Engineer: The target is a SnoaL-like domain-containing protein from Actinomycetota: MTLSWQDHVAINELLALHGHLCDTGALDRLDEVFTDDIAYDVTDFGFGVLRGLAANRDAALALGEGNPVGHHITNVILTEQAPGRVHARSKGIGITTDGTCGSATYDDTVVHGEKGWRISERIVRARRVPLHG

The starting binder is a nanobody, numbered sequentially along its chain: QVQLVESGGGVVQPGRSLRLSCAASGFTSSIEIMGWYRQAPGKQRELVARILLFFGVVNYADSVKGRFTISRDNSKNTMYLQMNSLKPEDTAVYYCAAGNLQSPPDEFDHWGQGTQVTVSS

Computed backbone of the complex, before any changes:
């Protein structure tokens, strides 16, 4: 089954919305991006799994003025795994106020529910070796 | 090439607050993770708090959750530890640490000299 172009656009906008909500501090709207039971897995970085909307809101607020000023999603590839379940691979890029940046790979499970598409799991992994393979 | 200098330690009564600072200098663009560790006499060094800088993720030891807050001012290359509701068991030398993600967690390449925090009546 091929993902519709409407669903493809909706999921791309969903991924982008997360970055905009973080940039603007509109973290009371994270339920527009994540399911209530979101598992935001930062174990590859040694930070474990942030479960639920409250934990993710608290983590996004944790650094105050030290938080990244730019949260970007790029290089999105969507693969339908089943009706209403999509795997999204993308790059997350954080940009700090001094202009430095970090990059990670996101592997997301995106599910269709009563309120539309939402991310139910995000696995964040570092890329540590260039040109590997 | 990275130097870390802690400040803000001292002697305080239980229930009071202190704010520690860690100023980073040198080749700081290689830093991806920073943290605070502490070591009481006769004990092993333990995690207090750490930050994944480019993604804003913070991790606290259970013993300090709700009382301590880690933060960073990127314009000054300075990390802070706000320590509220201090207890005698918080007495320790506090170390700032920094590194990159090539090393396992808690194996930081750069450490400060430490600053003493003493909580006593």
């Amino acid at each position: 089954m091929t993902l519709s172009w409407q669903d493809h656009v909706a999921i791309n906008e969903l991924l982008a919305l997360h970055g905009h909500l973080c940039d603007t501090g509109a973290l009371d709207r994270l339920d527009e991006v994540f399911t209530d039971d979101i598992a935001y897995d930062v174990t590859d970085f040694g930070f474990g799994v942030l479960r639920g909307l409250a934990a993710n809101r608290d983590a996004a607020l944790a650094l105050g003025e030290g938080n990244p000023v730019g949260h970007h999603i790029t290089n999105v590839i969507l693969t339908e795994q089943a009706p209403g379940r999509v795997h999204a691979r993308s790059k997350g890029i954080g940009i700090t106020t001094d202009g430095t940046c970090g990059s990670a790979t996101y592997d997301d499970t995106v599910v269709h529910g009563e309120k539309g598409w939402r991310i139910s799991e995000r696995i964040v992994r570092a890329r540590r070796v260039p040109l590997h393979g | 090439q990275v130097q870390l200098v802690e400040s803000g330690g001292g002697v305080v009564q239980p229930g009071r607050s202190l704010r520690l600072s860690c100023a980073a200098s040198g080749f700081t663009s290689s830093i991806e993770i920073m943290g605070w560790y502490r070591q009481a006499p006769g004990k092993q060094r333990e995690l207090v708090a750490r930050i994944l800088l480019f993604f804003g993720v913070v991790n606290y030891a259970d013993s300090v959750k709700g009382r301590f807050t880690i933060s960073r001012d990127n314009s000054k290359n300075t990390m802070y530890l706000q320590m509220n509701s201090l207890k005698p068991e918080d007495t320790a030398v506090y170390y700032c640490a920094a590194g990159n993600l090539q090393s396992p967690p808690d194996e930081f390449d750069h450490w400060g000299q430490g600053t003493q925090v003493t909580v006593s009546s």

Analyst: All structures and binding changes here come from computational prediction, not laboratory measurement.

Engineer: What does F54V in the binder's CDR2 do?

Analyst: Computed binding goes up, making this the working design. Valine keeps phenylalanine's contacts with the target's strand residues T100, C101 and G102, and trades T96 for G94. Binder F55 also gains target I93, and framework N74 hydrogen-bonds to target T97. Next to the bulky F55, a smaller side chain may fit more easily.

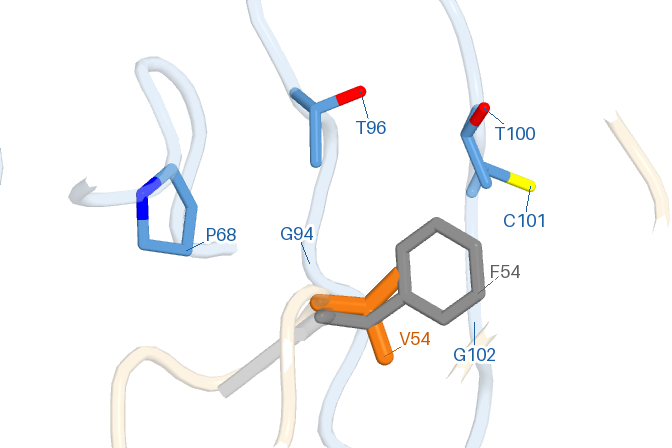
F54V is shown with the old side chain in gray, the new one in orange, and target residues including G94, T96 and T100 in blue. Only one of the repeated predictions is pictured each time, with dashes for its possible hydrogen bonds; the description keeps to bonds found in a majority of the models.

Engineer: And G56H, in the same loop?

Analyst: Predicted binding is sharply reduced. The glycine lies at the edge of contact with target A59, L63, N67 and P68, and with histidine the binder cannot be placed reliably. The loop may need glycine's small size or backbone freedom.

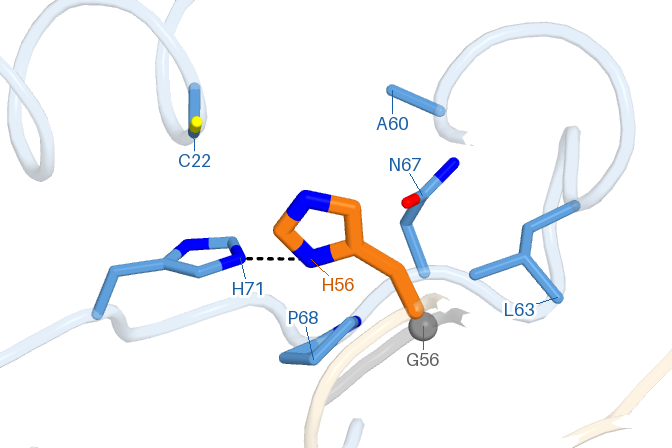
G56H is shown near target L63, N67 and P68.

Engineer: How about S29R/V57T/L101I, one substitution in each CDR?

Analyst: That design underperforms badly in silico. Beforehand, binder S29 grazes target T100, V57 rests on target F47, and L101 meets target F45 while its backbone hydrogen-bonds to R128. Afterward there is no dependable pose, and the loss cannot be assigned to any one substitution.

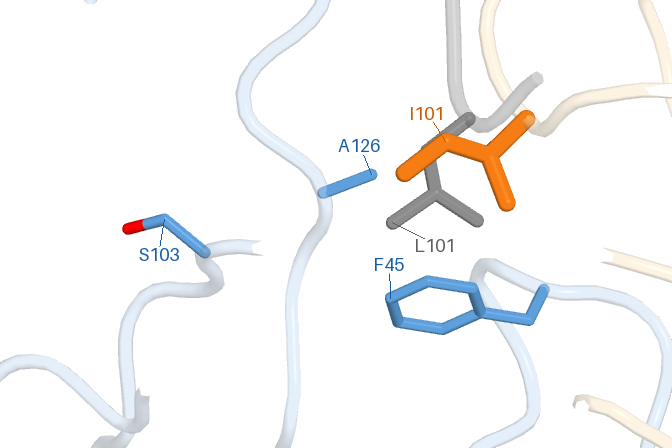
L101I is shown with target F45, S103 and A126.

Engineer: What happens with I33E in CDR1?

Analyst: It is predicted to be very damaging. Isoleucine lies against target F47, whereas the glutamate variant has no trustworthy placement. A charge beside that aromatic ring would probably lose water without gaining a polar partner.

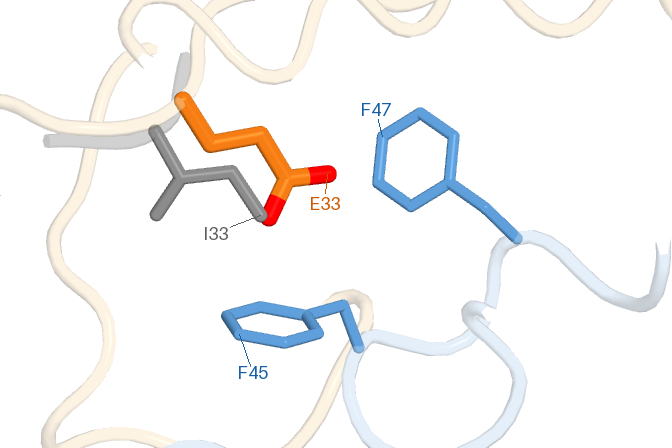
I33E is shown beside target F45 and F47.

Engineer: And the nearby I31N?

Analyst: Predicted binding is essentially unchanged. Either residue only brushes target T100, so polarity seems to matter little here. The working design keeps I31.

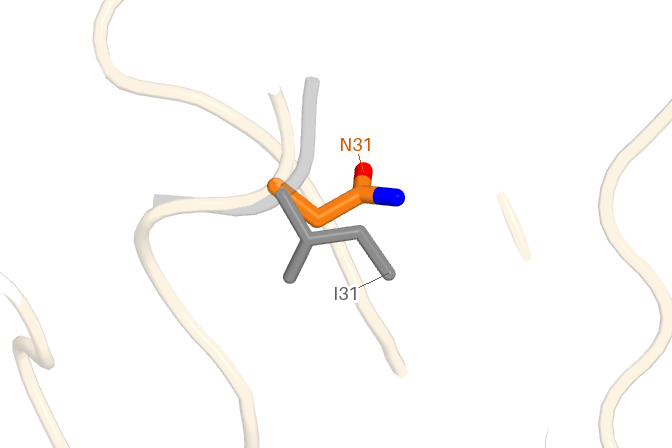
I31N is shown with no target residue close enough to draw.

Engineer: What about E32Q, between those two positions?

Analyst: Predicted binding is improved, and Q32 joins the working design. Glutamate has only marginal contact with target C101 and G102, while glutamine hydrogen-bonds to the C101 backbone. Its amide can donate a hydrogen bond, which a carboxylate cannot, and that may explain the gain. Meanwhile, the backbone hydrogen bond to target R128 passes from binder L101 to Q102.

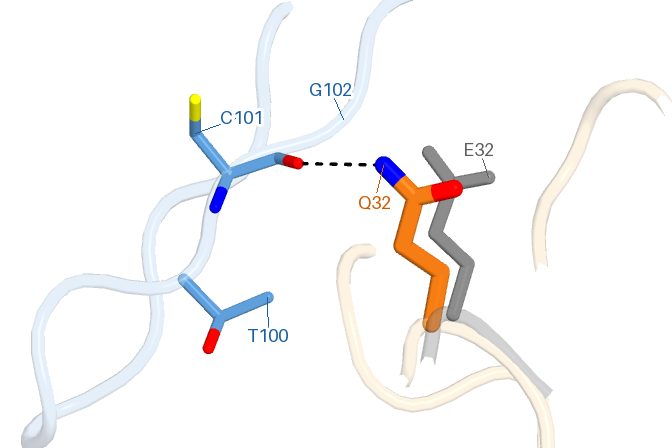
E32Q is shown with target T100, C101 and G102.

Engineer: How does F55L in CDR2 fare?

Analyst: Computed binding goes down steeply. The phenylalanine covers the target's strand residues G92, I93, G94, S103 and A104, and with leucine no convincing complex emerges. Small residues leave this surface exposed to a broad ring, which leucine may be unable to replace in this version of the loop.

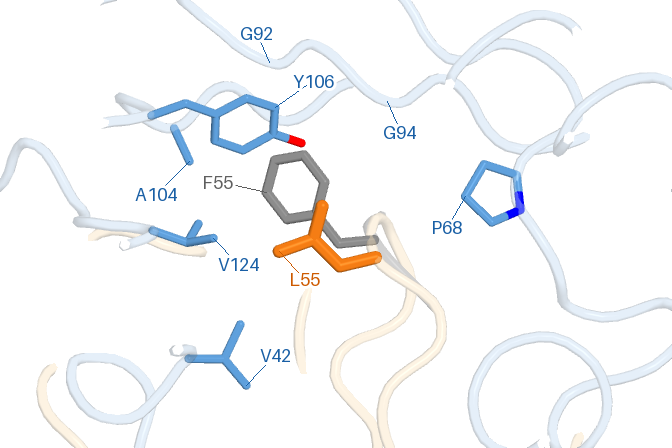
F55L is shown among target residues including G92, G94 and A104.

Engineer: What does the combination V54F/F55L/V57L give?

Analyst: It outperforms the working design in silico, and all three substitutions carry forward. Where V54 meets target T100, C101 and G102, the restored F54 lies on F45, G94, G102, S103 and A104. Binder L55 only skims target P68, Y106 and V124, and L57 adds target V42 to the F47 contact that valine makes.

Binder L101 regains its backbone bond to target R128 but leaves G102. Binder S29 loses a backbone bond to target T100, and I33 loses target F47. The ring at 54 appears to take over much of F55's former site, which could explain why L55 is now acceptable, though this design isolates none of the three.

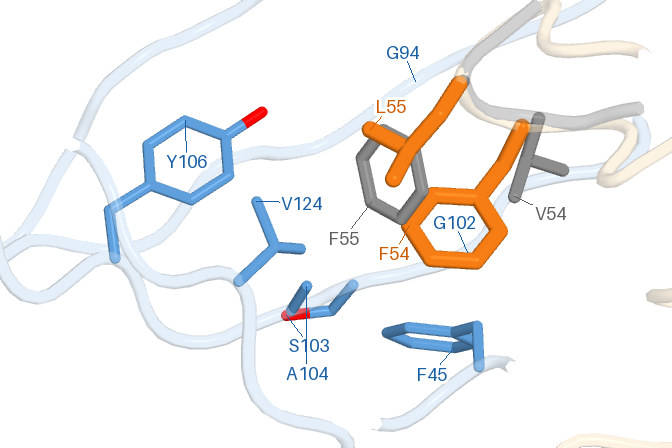
V54F and F55L are shown with target residues including F45, G94, A104 and Y106.

Engineer: And R50M/F54Y/S103W, spanning CDR2 and CDR3?

Analyst: The set is computed to be unfavorable. Methionine keeps arginine's contact with target F47 but loses its hydrogen bond to the G46 backbone. Tyrosine leaves target F45, S103 and A104 for T96, T100 and C101, hydrogen-bonding to T100. Binder position 103 hardly reaches target R128 with either side chain, and neighboring packing rearranges, with binder L57 trading target V42 for L50. The lost bond or the displaced ring could be responsible, but their effects are not separated.

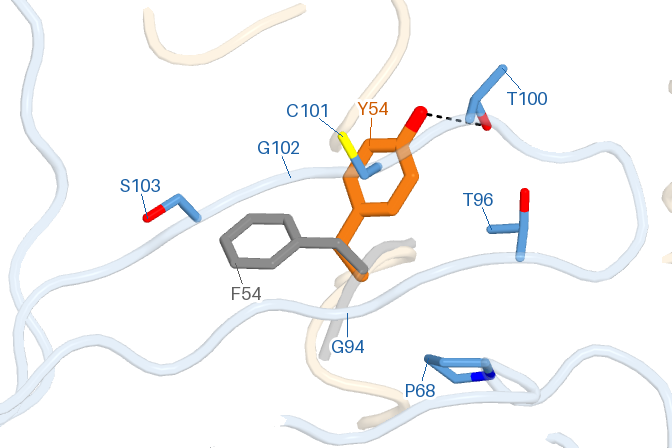
F54Y is shown near target G94, T96, T100 and G102.

Engineer: What about V58L in CDR2?

Analyst: It is predicted to be tolerated, without a clear gain, so V58 stays. Valine sits against L63 on a target helix, and leucine reaches A62 as well. An extra contact need not improve predicted binding.

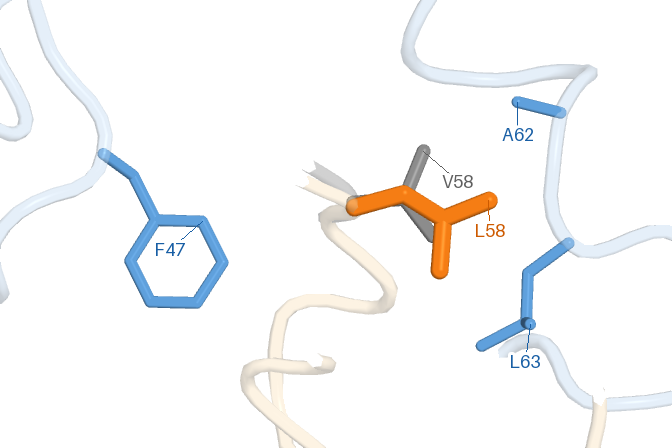
V58L is shown beside target F47, A62 and L63.

Engineer: What is the effect of F54T?

Analyst: Predicted binding is greatly reduced. Threonine touches target T100, C101 and G102, giving up the ring's contacts with F45, G94, S103 and A104. Binder V58 gains target A62 and L101 gains target G102, but these do not compensate. With leucine at 55, the loop presumably has no ring left to cover the strand surface.

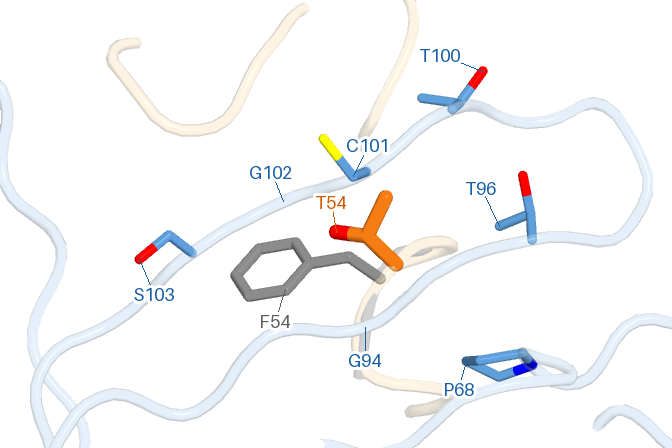
F54T is shown with target G94, T100, C101 and G102.

Engineer: And L53R, one position earlier?

Analyst: This substitution is predicted to be advantageous and enters the working design. Leucine makes only glancing contact with target P68 and T96. Arginine hydrogen-bonds to T96 and forms a salt bridge with target D98, while binder N74 gains a hydrogen bond to target T97. A long, positive side chain seems well matched to this polar, acidic patch.

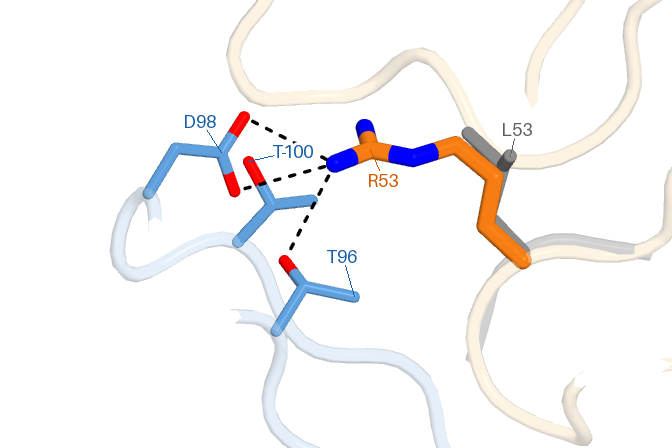
L53R is shown with target T96, D98 and T100.

Engineer: How does S29G in CDR1 compare?

Analyst: Computed binding stays about level, and S29 is retained. Serine and glycine both sit at the fringe of target T100, suggesting that the hydroxyl contributes little.

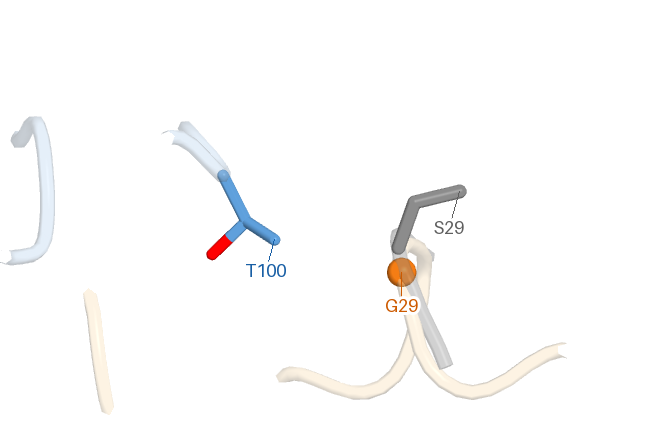
S29G is shown near target T100.

Engineer: What does F54V do in the present working design?

Analyst: Here it underperforms by a wide margin in silico. Valine reaches target T100, C101 and G102 but loses F45, G94, S103 and A104. New contacts from binder I33 to target F47 and binder V58 to target A62 do not make up for it. The same substitution is favorable alongside F55, probably because that ring already covers the strands. Alongside L55, the job appears to fall to F54.

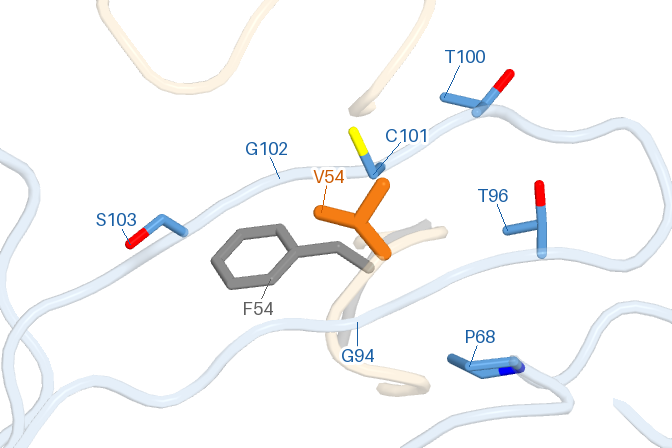
F54V is shown with target G94, T100, G102 and S103.

Engineer: What about L57D?

Analyst: Computed binding goes down drastically. Leucine nestles against target V42 and F47, and with aspartate the binder's position becomes uncertain. Burying a short, charged side chain among those nonpolar residues is likely to be costly.

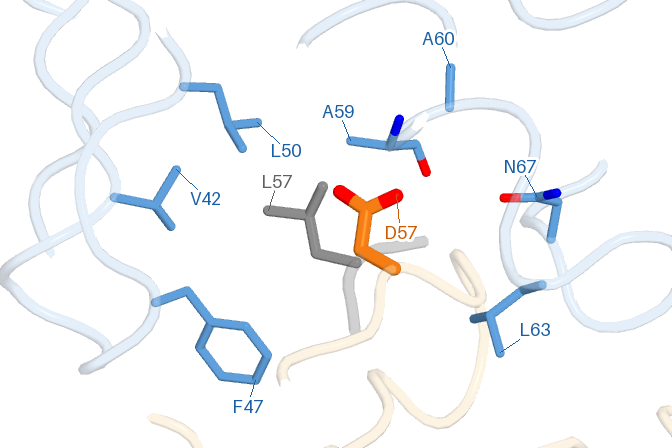
L57D, overlaid on the earlier design's pose, is shown near target V42, F47 and L50.

Engineer: And the opposite charge, L57K?

Analyst: It too is computed to be strongly unfavorable. No reliable pose remains to replace leucine's packing with target V42 and F47. Since both charges fare badly, the patch seems to require a hydrophobic partner.

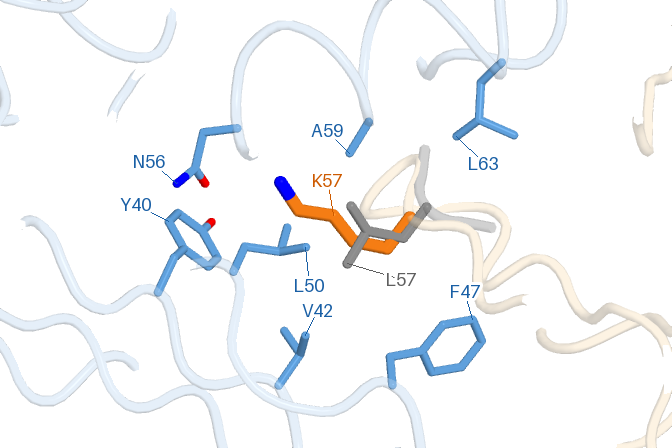
L57K is shown among target V42, F47, L50 and L63.

Engineer: What does R50S do?

Analyst: Predicted binding is reduced. Serine still contacts target F47 but lacks arginine's hydrogen bond to the G46 backbone. Added packing of binder R53 on target T96 and binder V58 on target A62 does not offset the change. Methionine loses the same bond, which fits the idea that this position needs a long hydrogen-bond donor.

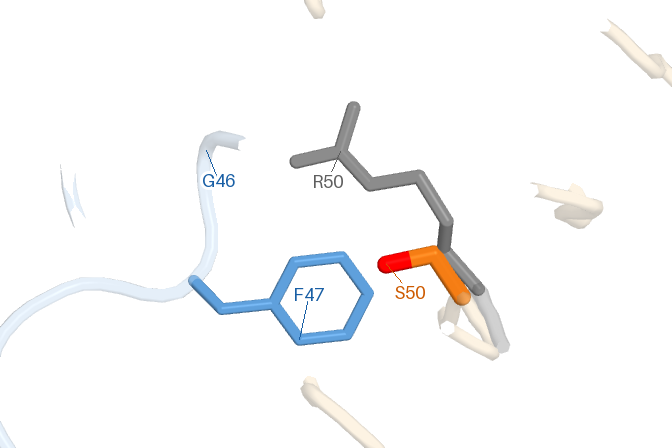
R50S is shown beside target G46 and F47.

Engineer: How about I33F/L57V/Q102W?

Analyst: Together they are predicted to be severely damaging, so the working design stands. Binder F33 engages target F45 and F47, where isoleucine only grazes F45. However, V57 has no stable contact in place of leucine's with target V42 and F47, and W102 scarcely meets target R128, against which glutamine rests. The pose shifts, and binder Q32 and R53 lose their hydrogen bonds to target C101 and T96, while V58 leaves target L63. Which substitution drives this is unresolved.

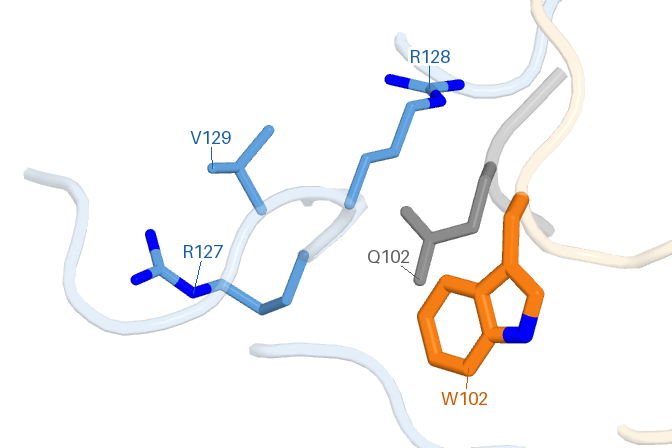
Q102W is shown with target R127, R128 and V129.

Engineer: Which design is best overall?

Analyst: The one carrying E32Q/L53R/F55L/V57L, with F54 as in the starting sequence. Its predicted binding is greatly improved over the start, and its interface is modelled with confidence: QVQLVESGGGVVQPGRSLRLSCAASGFTSSIQIMGWYRQAPGKQRELVARILRFLGLVNYADSVKGRFTISRDNSKNTMYLQMNSLKPEDTAVYYCAAGNLQSPPDEFDHWGQGTQVTVSS

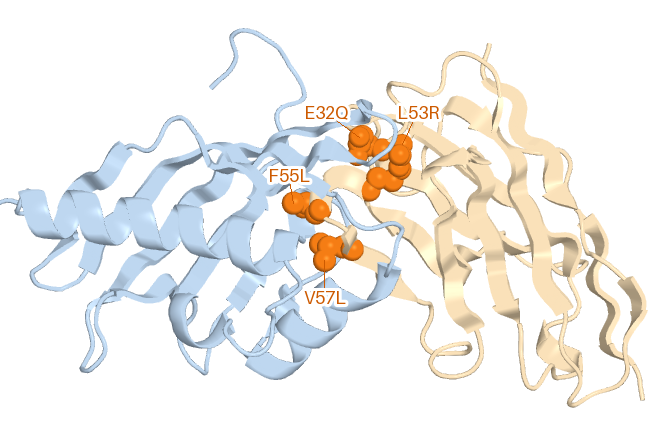
The whole final complex is shown with the target in pale blue, the binder in pale orange, and side chains that differ from the start as orange spheres.

Engineer: What does this target want from a binder?

Analyst: The predictions favor a hydrophobic center supplied mostly by CDR2. It includes a phenylalanine over the target's strand surface at G94, S103 and A104, coming from binder position 54 in the best design and from 55 in earlier ones. Binder L52 and L57 cover the nonpolar patch formed by target V42, F45 and F47, while binder I51 and V58 rest on target L63. From CDR3, L101 and P105 add packing on target F45, and L101 and Q102 engage target R128.

Around that center, the predictions favor polar side chains with specific partners: glutamine at 32 for the target's C101 backbone, arginine at 50 for its G46 backbone, and arginine at 53 for its T96 and D98. Binder positions 29, 31 and 58 tolerate the single substitutions tried, without benefit.

They disfavor charge at binder position 57, glutamate at 33, histidine in place of G56, serine in place of R50, and a loop with phenylalanine at neither 54 nor 55. Those two positions are best chosen together, because the predicted effect of changing one appears to depend on what the other already covers.